Reading a nanobody interface on an archaeal DUF5615 protein

The surface this nanobody covers runs from a helix, across an exposed strand and its neighboring loops, to a second helix, mixing greasy side chains with charged ones. It belongs to a DUF5615 domain-containing protein from a Candidatus Pacearchaeota archaeon.

Target sequence: MLKTKFLSDEDVDARLVKYLIKEGVDISYGEKGLNNSKLYSFACEENRAILTRDKDFLNTEFFSASNLPLILVLRIHPPELSKLKPKVLNFIKNLSEDKLRKTWELREEGAILVGT

Starting nanobody: QVQLQESGGGLVQAGGSLRLSCTVSGRSFRTSAMGWFRQAAGKGREFVAAMMWSLDLTYHTDSVKGRFTISKDSAKNTMYLQMNSLKPEDTAVYYCAHASSFLRIRDPSGVDNWGQGTQVTVSS

Computed backbone of the complex, before any changes:
Amino acid sequence: MLKTKFLSDEDVDARLVKYLIKEGVDISYGEKGLNNSKLYSFACEENRAILTRDKDFLNTEFFSASNLPLILVLRIHPPELSKLKPKVLNFIKNLSEDKLRKTWELREEGAILVGT
Amino acid sequence: QVQLQESGGGLVQAGGSLRLSCTVSGRSFRTSAMGWFRQAAGKGREFVAAMMWSLDLTYHTDSVKGRFTISKDSAKNTMYLQMNSLKPEDTAVYYCAHASSFLRIRDPSGVDNWGQGTQVTVSS
């Protein structure tokens, strides 16, 4: 299993992040009021993948995934914790090198690679 | 860079209480883990408690659980260790610690920054 580190945006439910920590994921949680550029900068600096609900991160020209492990944008609506927990954990646990330096959209039907 | 300054150590009788403070500065501390270690004479640094700053997730080592409580005041950028029911075995230098990972902070090798330490002496 890859030991990818994560940085969660504040818009992700803290209960999901606490669950991921309990399951052994090295994930940090962004402080309130951190704008997207600062969050991205911190993630690159600390070599952490981004976990977010903010669709702005789908703009790959503005938020390039080449400078951090990956970007994962949660697009499961409604964001029920019981659905999010297994899908996010499964994505992380099955992470392979071919998913790195890419932007992913996680939907109910699965993870979708965002266009390059 | 994270900068740490402890205070609140001193001499206290067994059964007493003491509150340690660690004032924290630096941009990265809010996305990271903070904790307390202690070092008794002739021993290595021993993990006491940790918290994830942004998430209010805490962990205490078994020997202090129920007696010590880690907490913070975000407005003052200060982390605390409330120590109750103190025993002579709690006598040590207490260190404030910072690490980028909550999972790694429990090991001294996982700590990125240390405070200077504050002496706590518990008399019988």

Every structure and outcome here is computed, with nothing measured at the bench. Each design edits the nanobody and is compared with the running best, initially the starting sequence. Numbering is sequential along each chain and follows no antibody scheme.

What happens with M to L at position 34 in CDR1 and S to R at position 100 in CDR3? Prediction: the modelled interface is essentially unchanged. R100 keeps serine's backbone hydrogen bond to target R48 and adds a salt bridge to target E46, for no net gain. Neither residue at 34 steadily touches the target.

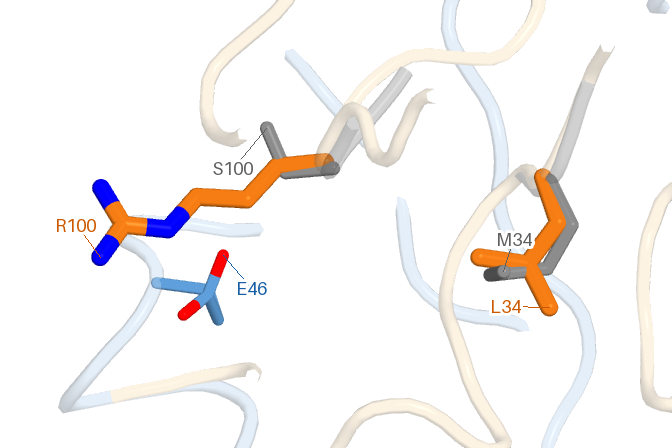
S to R at 100 and M to L at 34 with target E46, showing old side chains in gray, new in orange and target residues in blue. Each close-up shows one of several predicted models, with close polar atoms joined by dashes; only those that persist from model to model count as bonds in the text.

How does L to Y at position 55 in CDR2 fare? Prediction: the modelled interface deteriorates sharply. Leucine nestles among target A14, V17, K18 and Y29, whereas the variant has no reliable placement. That niche may be too tight for a bulky ring with a polar tip.

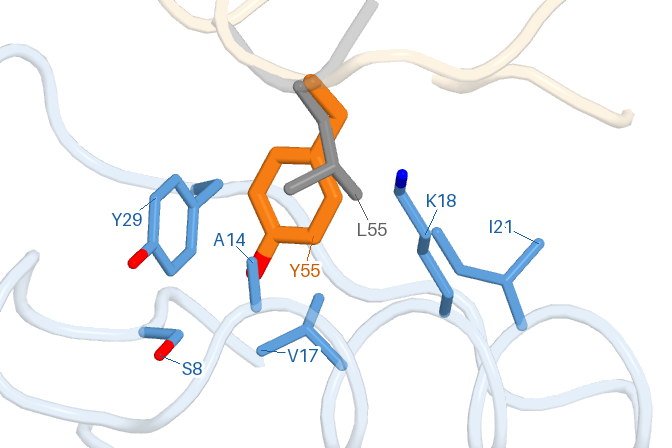
L to Y at 55, overlaid on the earlier pose, with target A14, V17, K18 and Y29.

What about R to N at position 30 in CDR1? Prediction: it underperforms badly in silico. Arginine lies against target E31, and with asparagine the binding arrangement becomes uncertain. Lost reach or lost charge could be responsible.

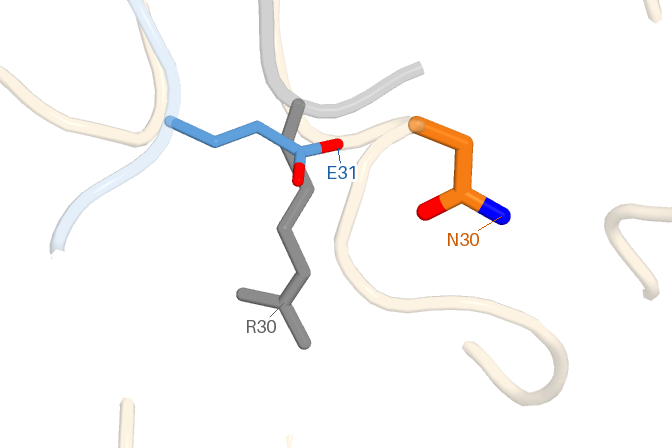
R to N at 30, with target E31.

What follows from L to M at position 57 in CDR2 plus S to Q at position 101 in CDR3? Prediction: the pair is expected to diminish binding greatly. L57 rests on target I21 and S101 hydrogen-bonds to target D26. The variant finds no dependable pose, and either edit could be the cause.

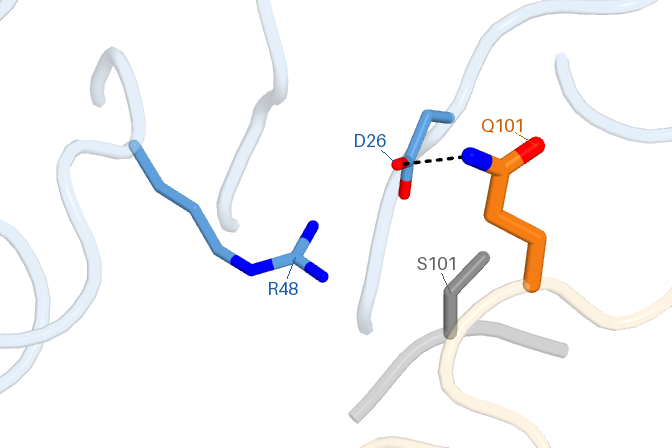
S to Q at 101, with target D26 and R48.

And M to Y at position 52 in CDR2? Prediction: the modelled interface deteriorates severely. Flexible methionine fits against target I21 and S28, but the tyrosine variant cannot be placed with confidence. A rigid ring may crowd this spot.

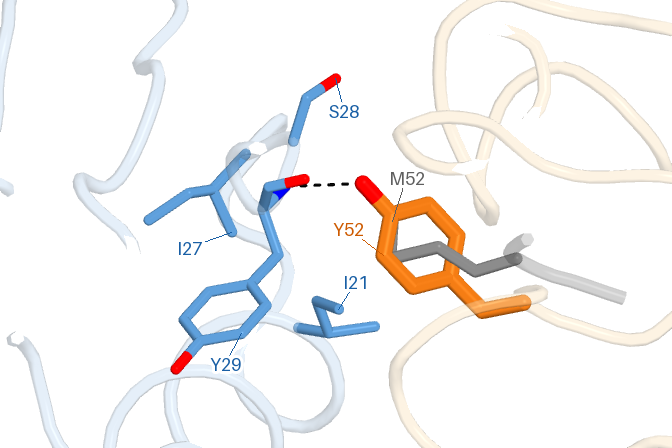
M to Y at 52, with target I21, I27, S28 and Y29.

What does L to G at position 57 do? Prediction: this design underperforms by a wide margin in silico, with no trustworthy pose. Glycine removes the side chain covering target I21 and may also loosen CDR2.

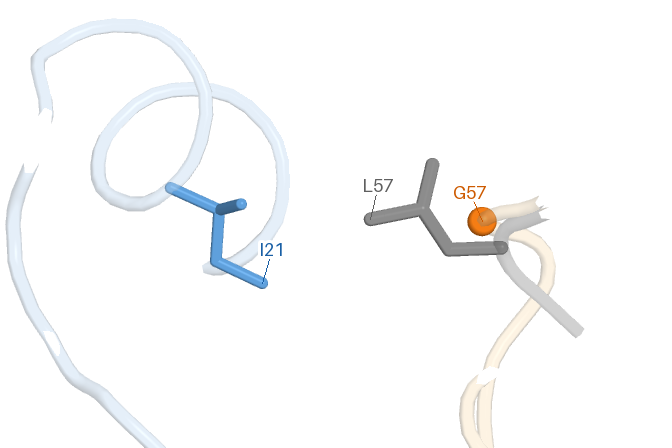
L to G at 57, overlaid on the earlier pose, with target I21.

How about R to M at position 30? Prediction: modelled binding holds level. Methionine leans on target E31 as arginine does. Given the asparagine result, length seems to matter more than charge in this pose. The starting design remains the running best.

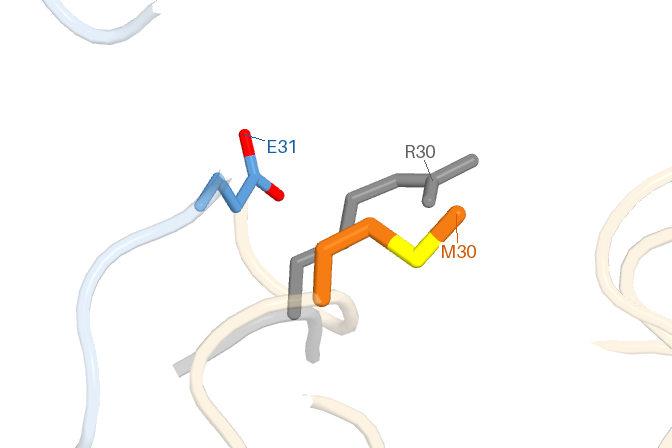
R to M at 30, with target E31.

What comes of T to G at position 31 in CDR1 with S to H at position 100? Prediction: the modelled interface deteriorates. T31 only brushes the target, while G31 makes a backbone hydrogen bond to target S28. H100 keeps the backbone bond to target R48 and adds a hydrogen bond to target E46. These gains do not explain the decline.

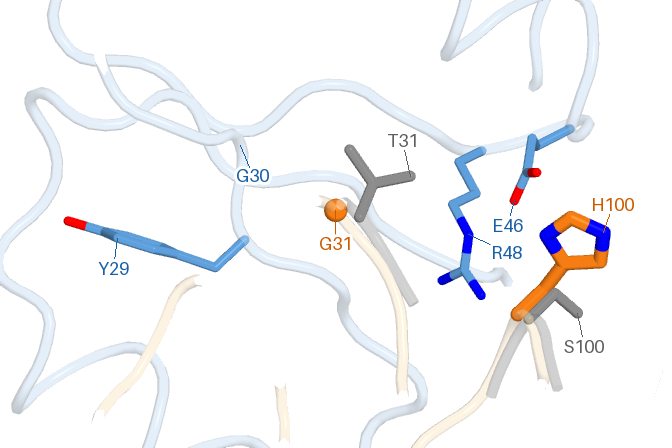
T to G at 31 and S to H at 100, with target Y29, G30, E46 and R48.

How do R to Y at position 27 and S to T at position 28, both in CDR1, compare? Prediction: they underperform in silico. Neither original residue holds a steady contact, both replacements graze target E31, and binder S100 gains a backbone hydrogen bond to target S28. The cost may lie in loop shape, since the contacts reveal none.

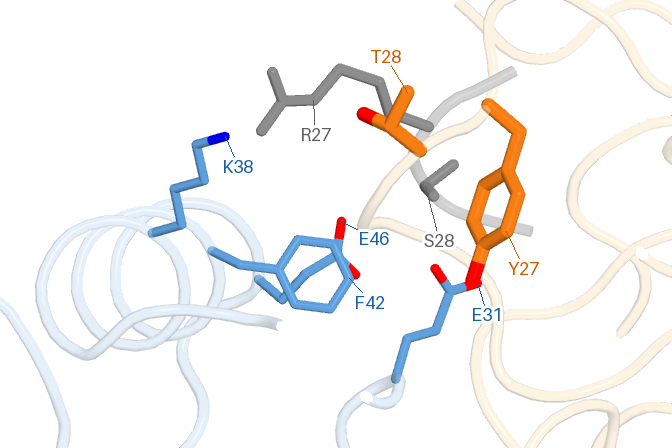
R to Y at 27 and S to T at 28, with target E31, K38, F42 and E46.

What about L to I at position 103 in CDR3? Prediction: the modelled interface improves, making this the running best. Leucine lies across target G24, V25 and D26, while isoleucine touches G24 and D26. With no contact gained, the benefit may come from earlier branching that steadies the loop.

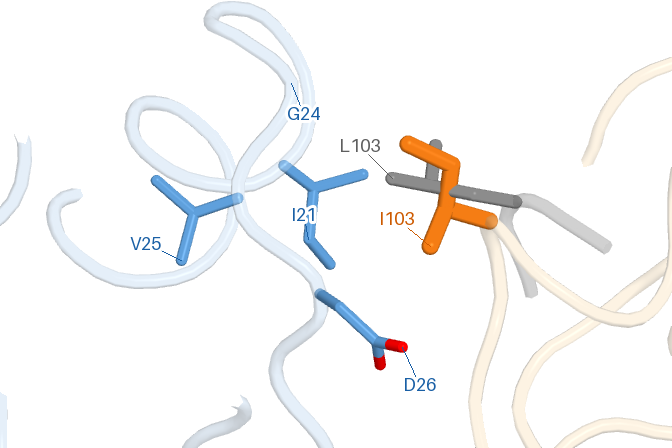
L to I at 103, with target I21, G24, V25 and D26.

Where does S to V at position 54 in CDR2 lead? Prediction: it is expected to diminish binding. Serine now sits against target E31, and valine touches Y29 as well. Binder M52 loses its contact with target S28, so the added packing may come at a neighbor's expense.

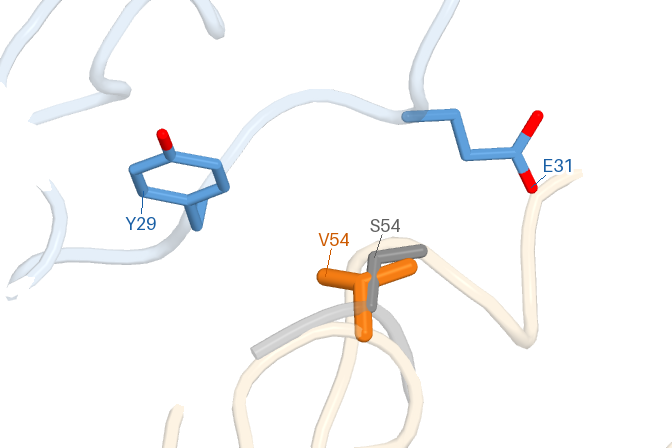
S to V at 54, with target Y29 and E31.

What happens with T to P at position 31 and S to F at position 54? Prediction: the pair outperforms in silico and becomes the running best. Proline gives up threonine's contacts with target G30 and F42, and phenylalanine takes serine's place against target E31.

Around them, CDR1 rearranges. Binder S28 leaves target F42, and binder R30 moves off target E31 to lie on F42, hydrogen-bond to target S28 and form a salt bridge with target E46. That anchoring plausibly explains the gain, though neither edit can claim it alone.

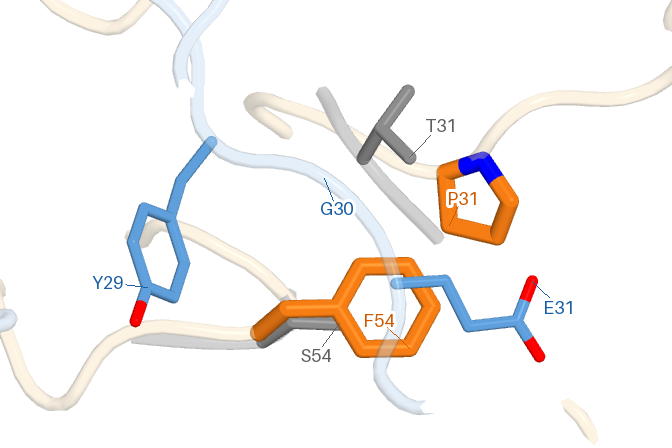
T to P at 31 and S to F at 54, the old binder overlaid on the new pose, with target Y29, G30 and E31.

How does F to M at position 54 fare? Prediction: the modelled interface deteriorates steeply. Methionine still touches target E31, while binder P31 and M52 gain contacts with target E31 and I21, respectively. The contacts leave the drop unexplained, though a floppier side chain may contribute.

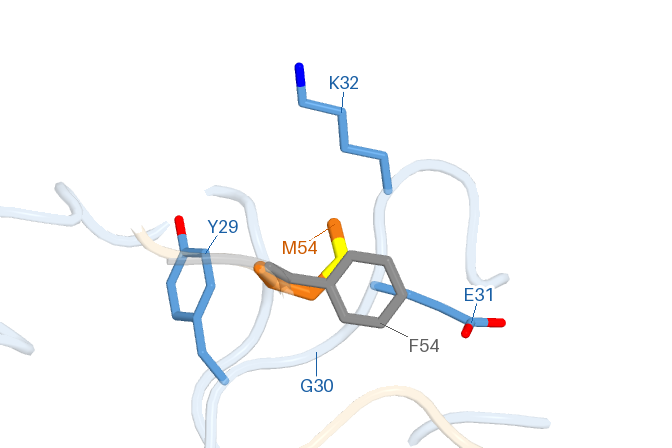
F to M at 54, with target Y29, G30, E31 and K32.

What does I to L at position 103 do in this setting? Prediction: the two designs tie in silico, and isoleucine stays. Both touch target G24, with leucine trading V25 for D26. Binder S100 loses its bond to target S28 and bonds to target R48 through the backbone instead of the side chain. Isoleucine's earlier advantage seems to depend on context.

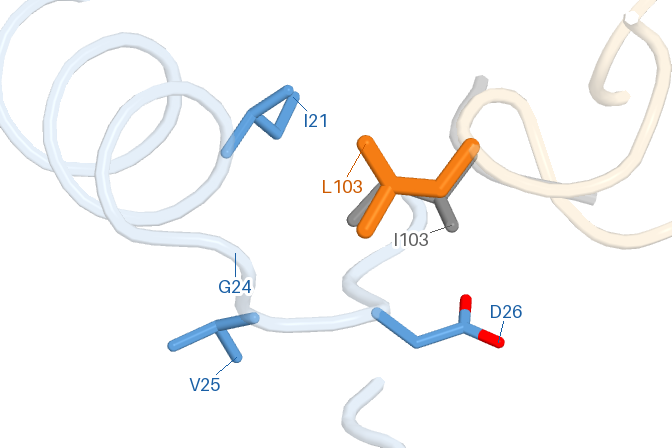
I to L at 103, with target I21, G24, V25 and D26.

And R to N at position 30, on the current running best? Prediction: it is expected to diminish binding drastically. Arginine engages target S28, F42 and E46 despite the like charge of target R48 nearby. Asparagine merely skims E46, apparently too short to span that site.

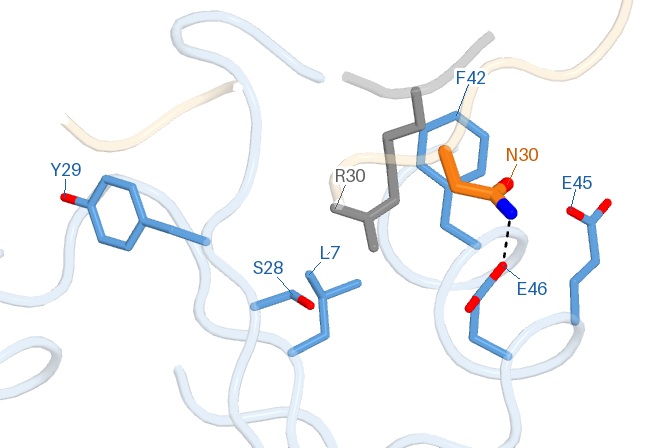
R to N at 30, with target S28, F42, E45 and E46.

What follows from R to T at position 30 with L to I at position 57? Prediction: the design underperforms heavily in silico, and its pose is uncertain. Threonine lacks arginine's reach toward target F42 and E46, a likely cost, but reshaping the side chain on target I21 could also matter.

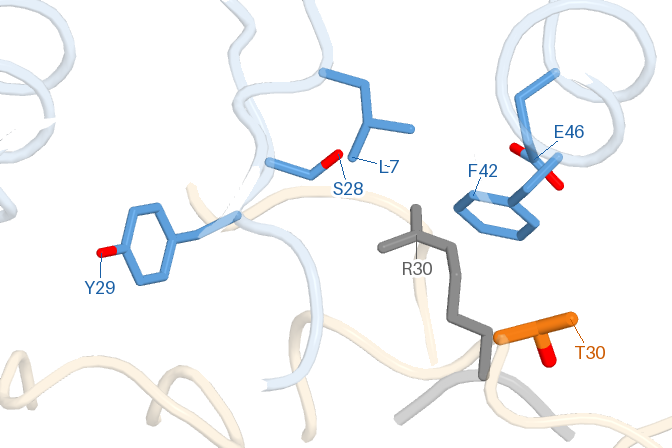
R to T at 30, with target S28, Y29, F42 and E46.

How about L to F at position 57 with S to H at position 101? Prediction: the modelled interface deteriorates dramatically, leaving no credible pose. Rings replace both the leucine on target I21 and the serine bonded to target D26, and either might be too bulky.

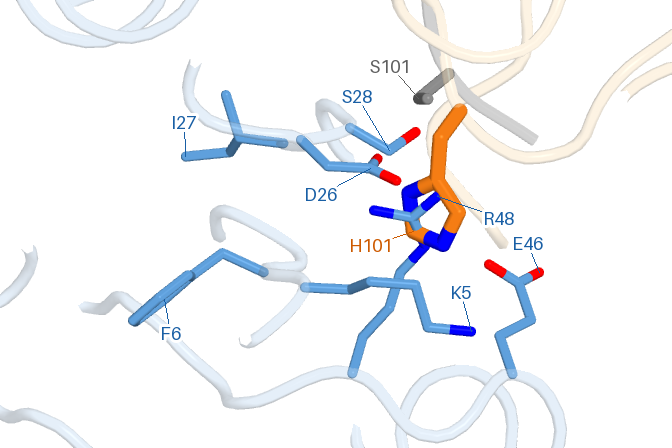
S to H at 101, overlaid on the earlier pose, with target K5, D26, S28 and R48.

What comes of M to D at position 52? Prediction: the edit is expected to boost binding and joins the running best. Methionine touches target S28, whereas aspartate makes no lasting target contact, and binder L57 shifts from target I21 to K18. A smaller residue may let CDR2 settle, consistent with tyrosine's poor showing.

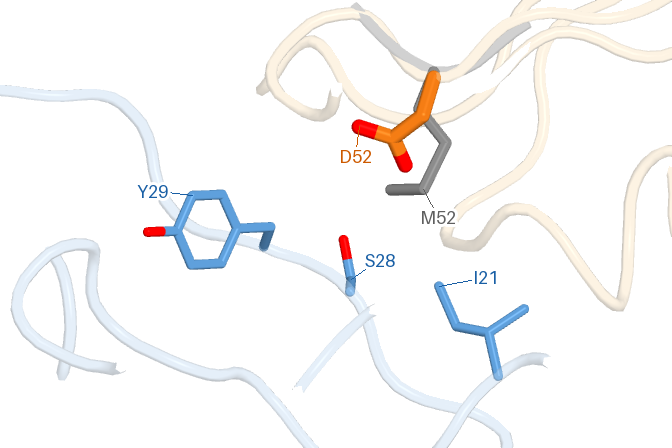
M to D at 52, with target I21, S28 and Y29.

What about F to V at position 54 with D to N at position 107 in CDR3? Prediction: the modelled interface is about the same, so neither edit is kept. Valine retains the contact with target E31 and adds Y29, while position 107 makes no steady contact either way. In this combination, a ring at 54 appears dispensable.

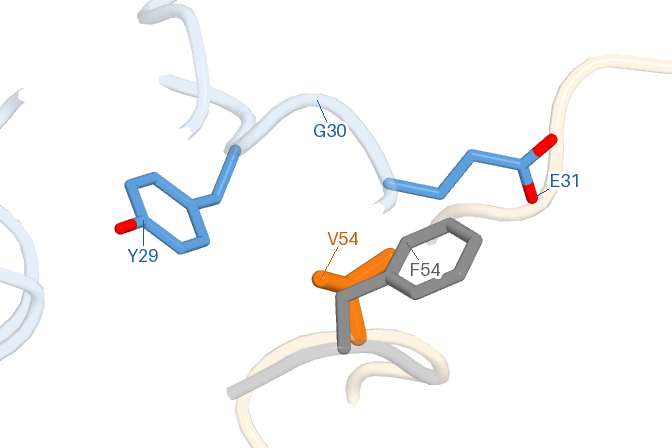
F to V at 54, with target Y29, G30 and E31.

The best design overall carries T to P at position 31, M to D at position 52, S to F at position 54 and L to I at position 103. It far outperforms the start in silico, with a confidently modelled interface.

Final nanobody: QVQLQESGGGLVQAGGSLRLSCTVSGRSFRPSAMGWFRQAAGKGREFVAAMDWFLDLTYHTDSVKGRFTISKDSAKNTMYLQMNSLKPEDTAVYYCAHASSFIRIRDPSGVDNWGQGTQVTVSS

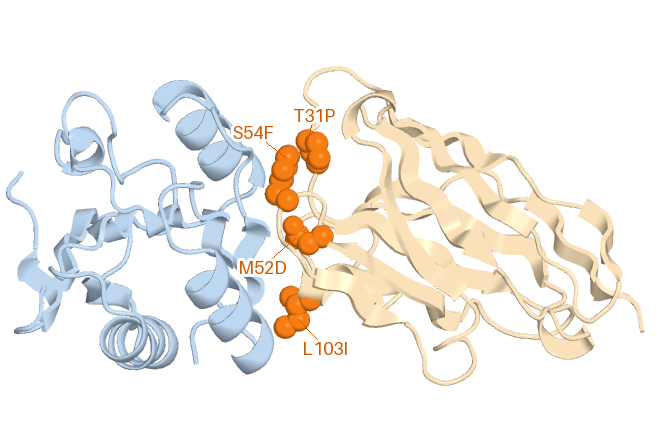
The final complex, with the target pale blue, the binder pale orange and side chains that differ from the start as orange spheres.

For this target, the predictions favor a long arginine at binder position 30, reaching target S28, F42 and E46. They favor leucines at 55 and 57 against the helix bearing target K18, with binder F102 covering target I21. Along the strand, binder S100 hydrogen-bonds to target S28 and R48, S101 and R104 engage target D26, and isoleucine or leucine at 103 rests by target G24. F102 and R104 go unedited, so their roles rest on contacts alone.

The predictions also prefer a small aspartate at 52, and proline at 31 paired with phenylalanine at 54. They discourage short polar residues at 30, tyrosine at 52 or 55, methionine at 54 and glycine at 57. Larger residues at 101 look risky, though they appear only alongside edits at 57. Extra contacts alone are a poor guide, since several designs gain them without any predicted benefit.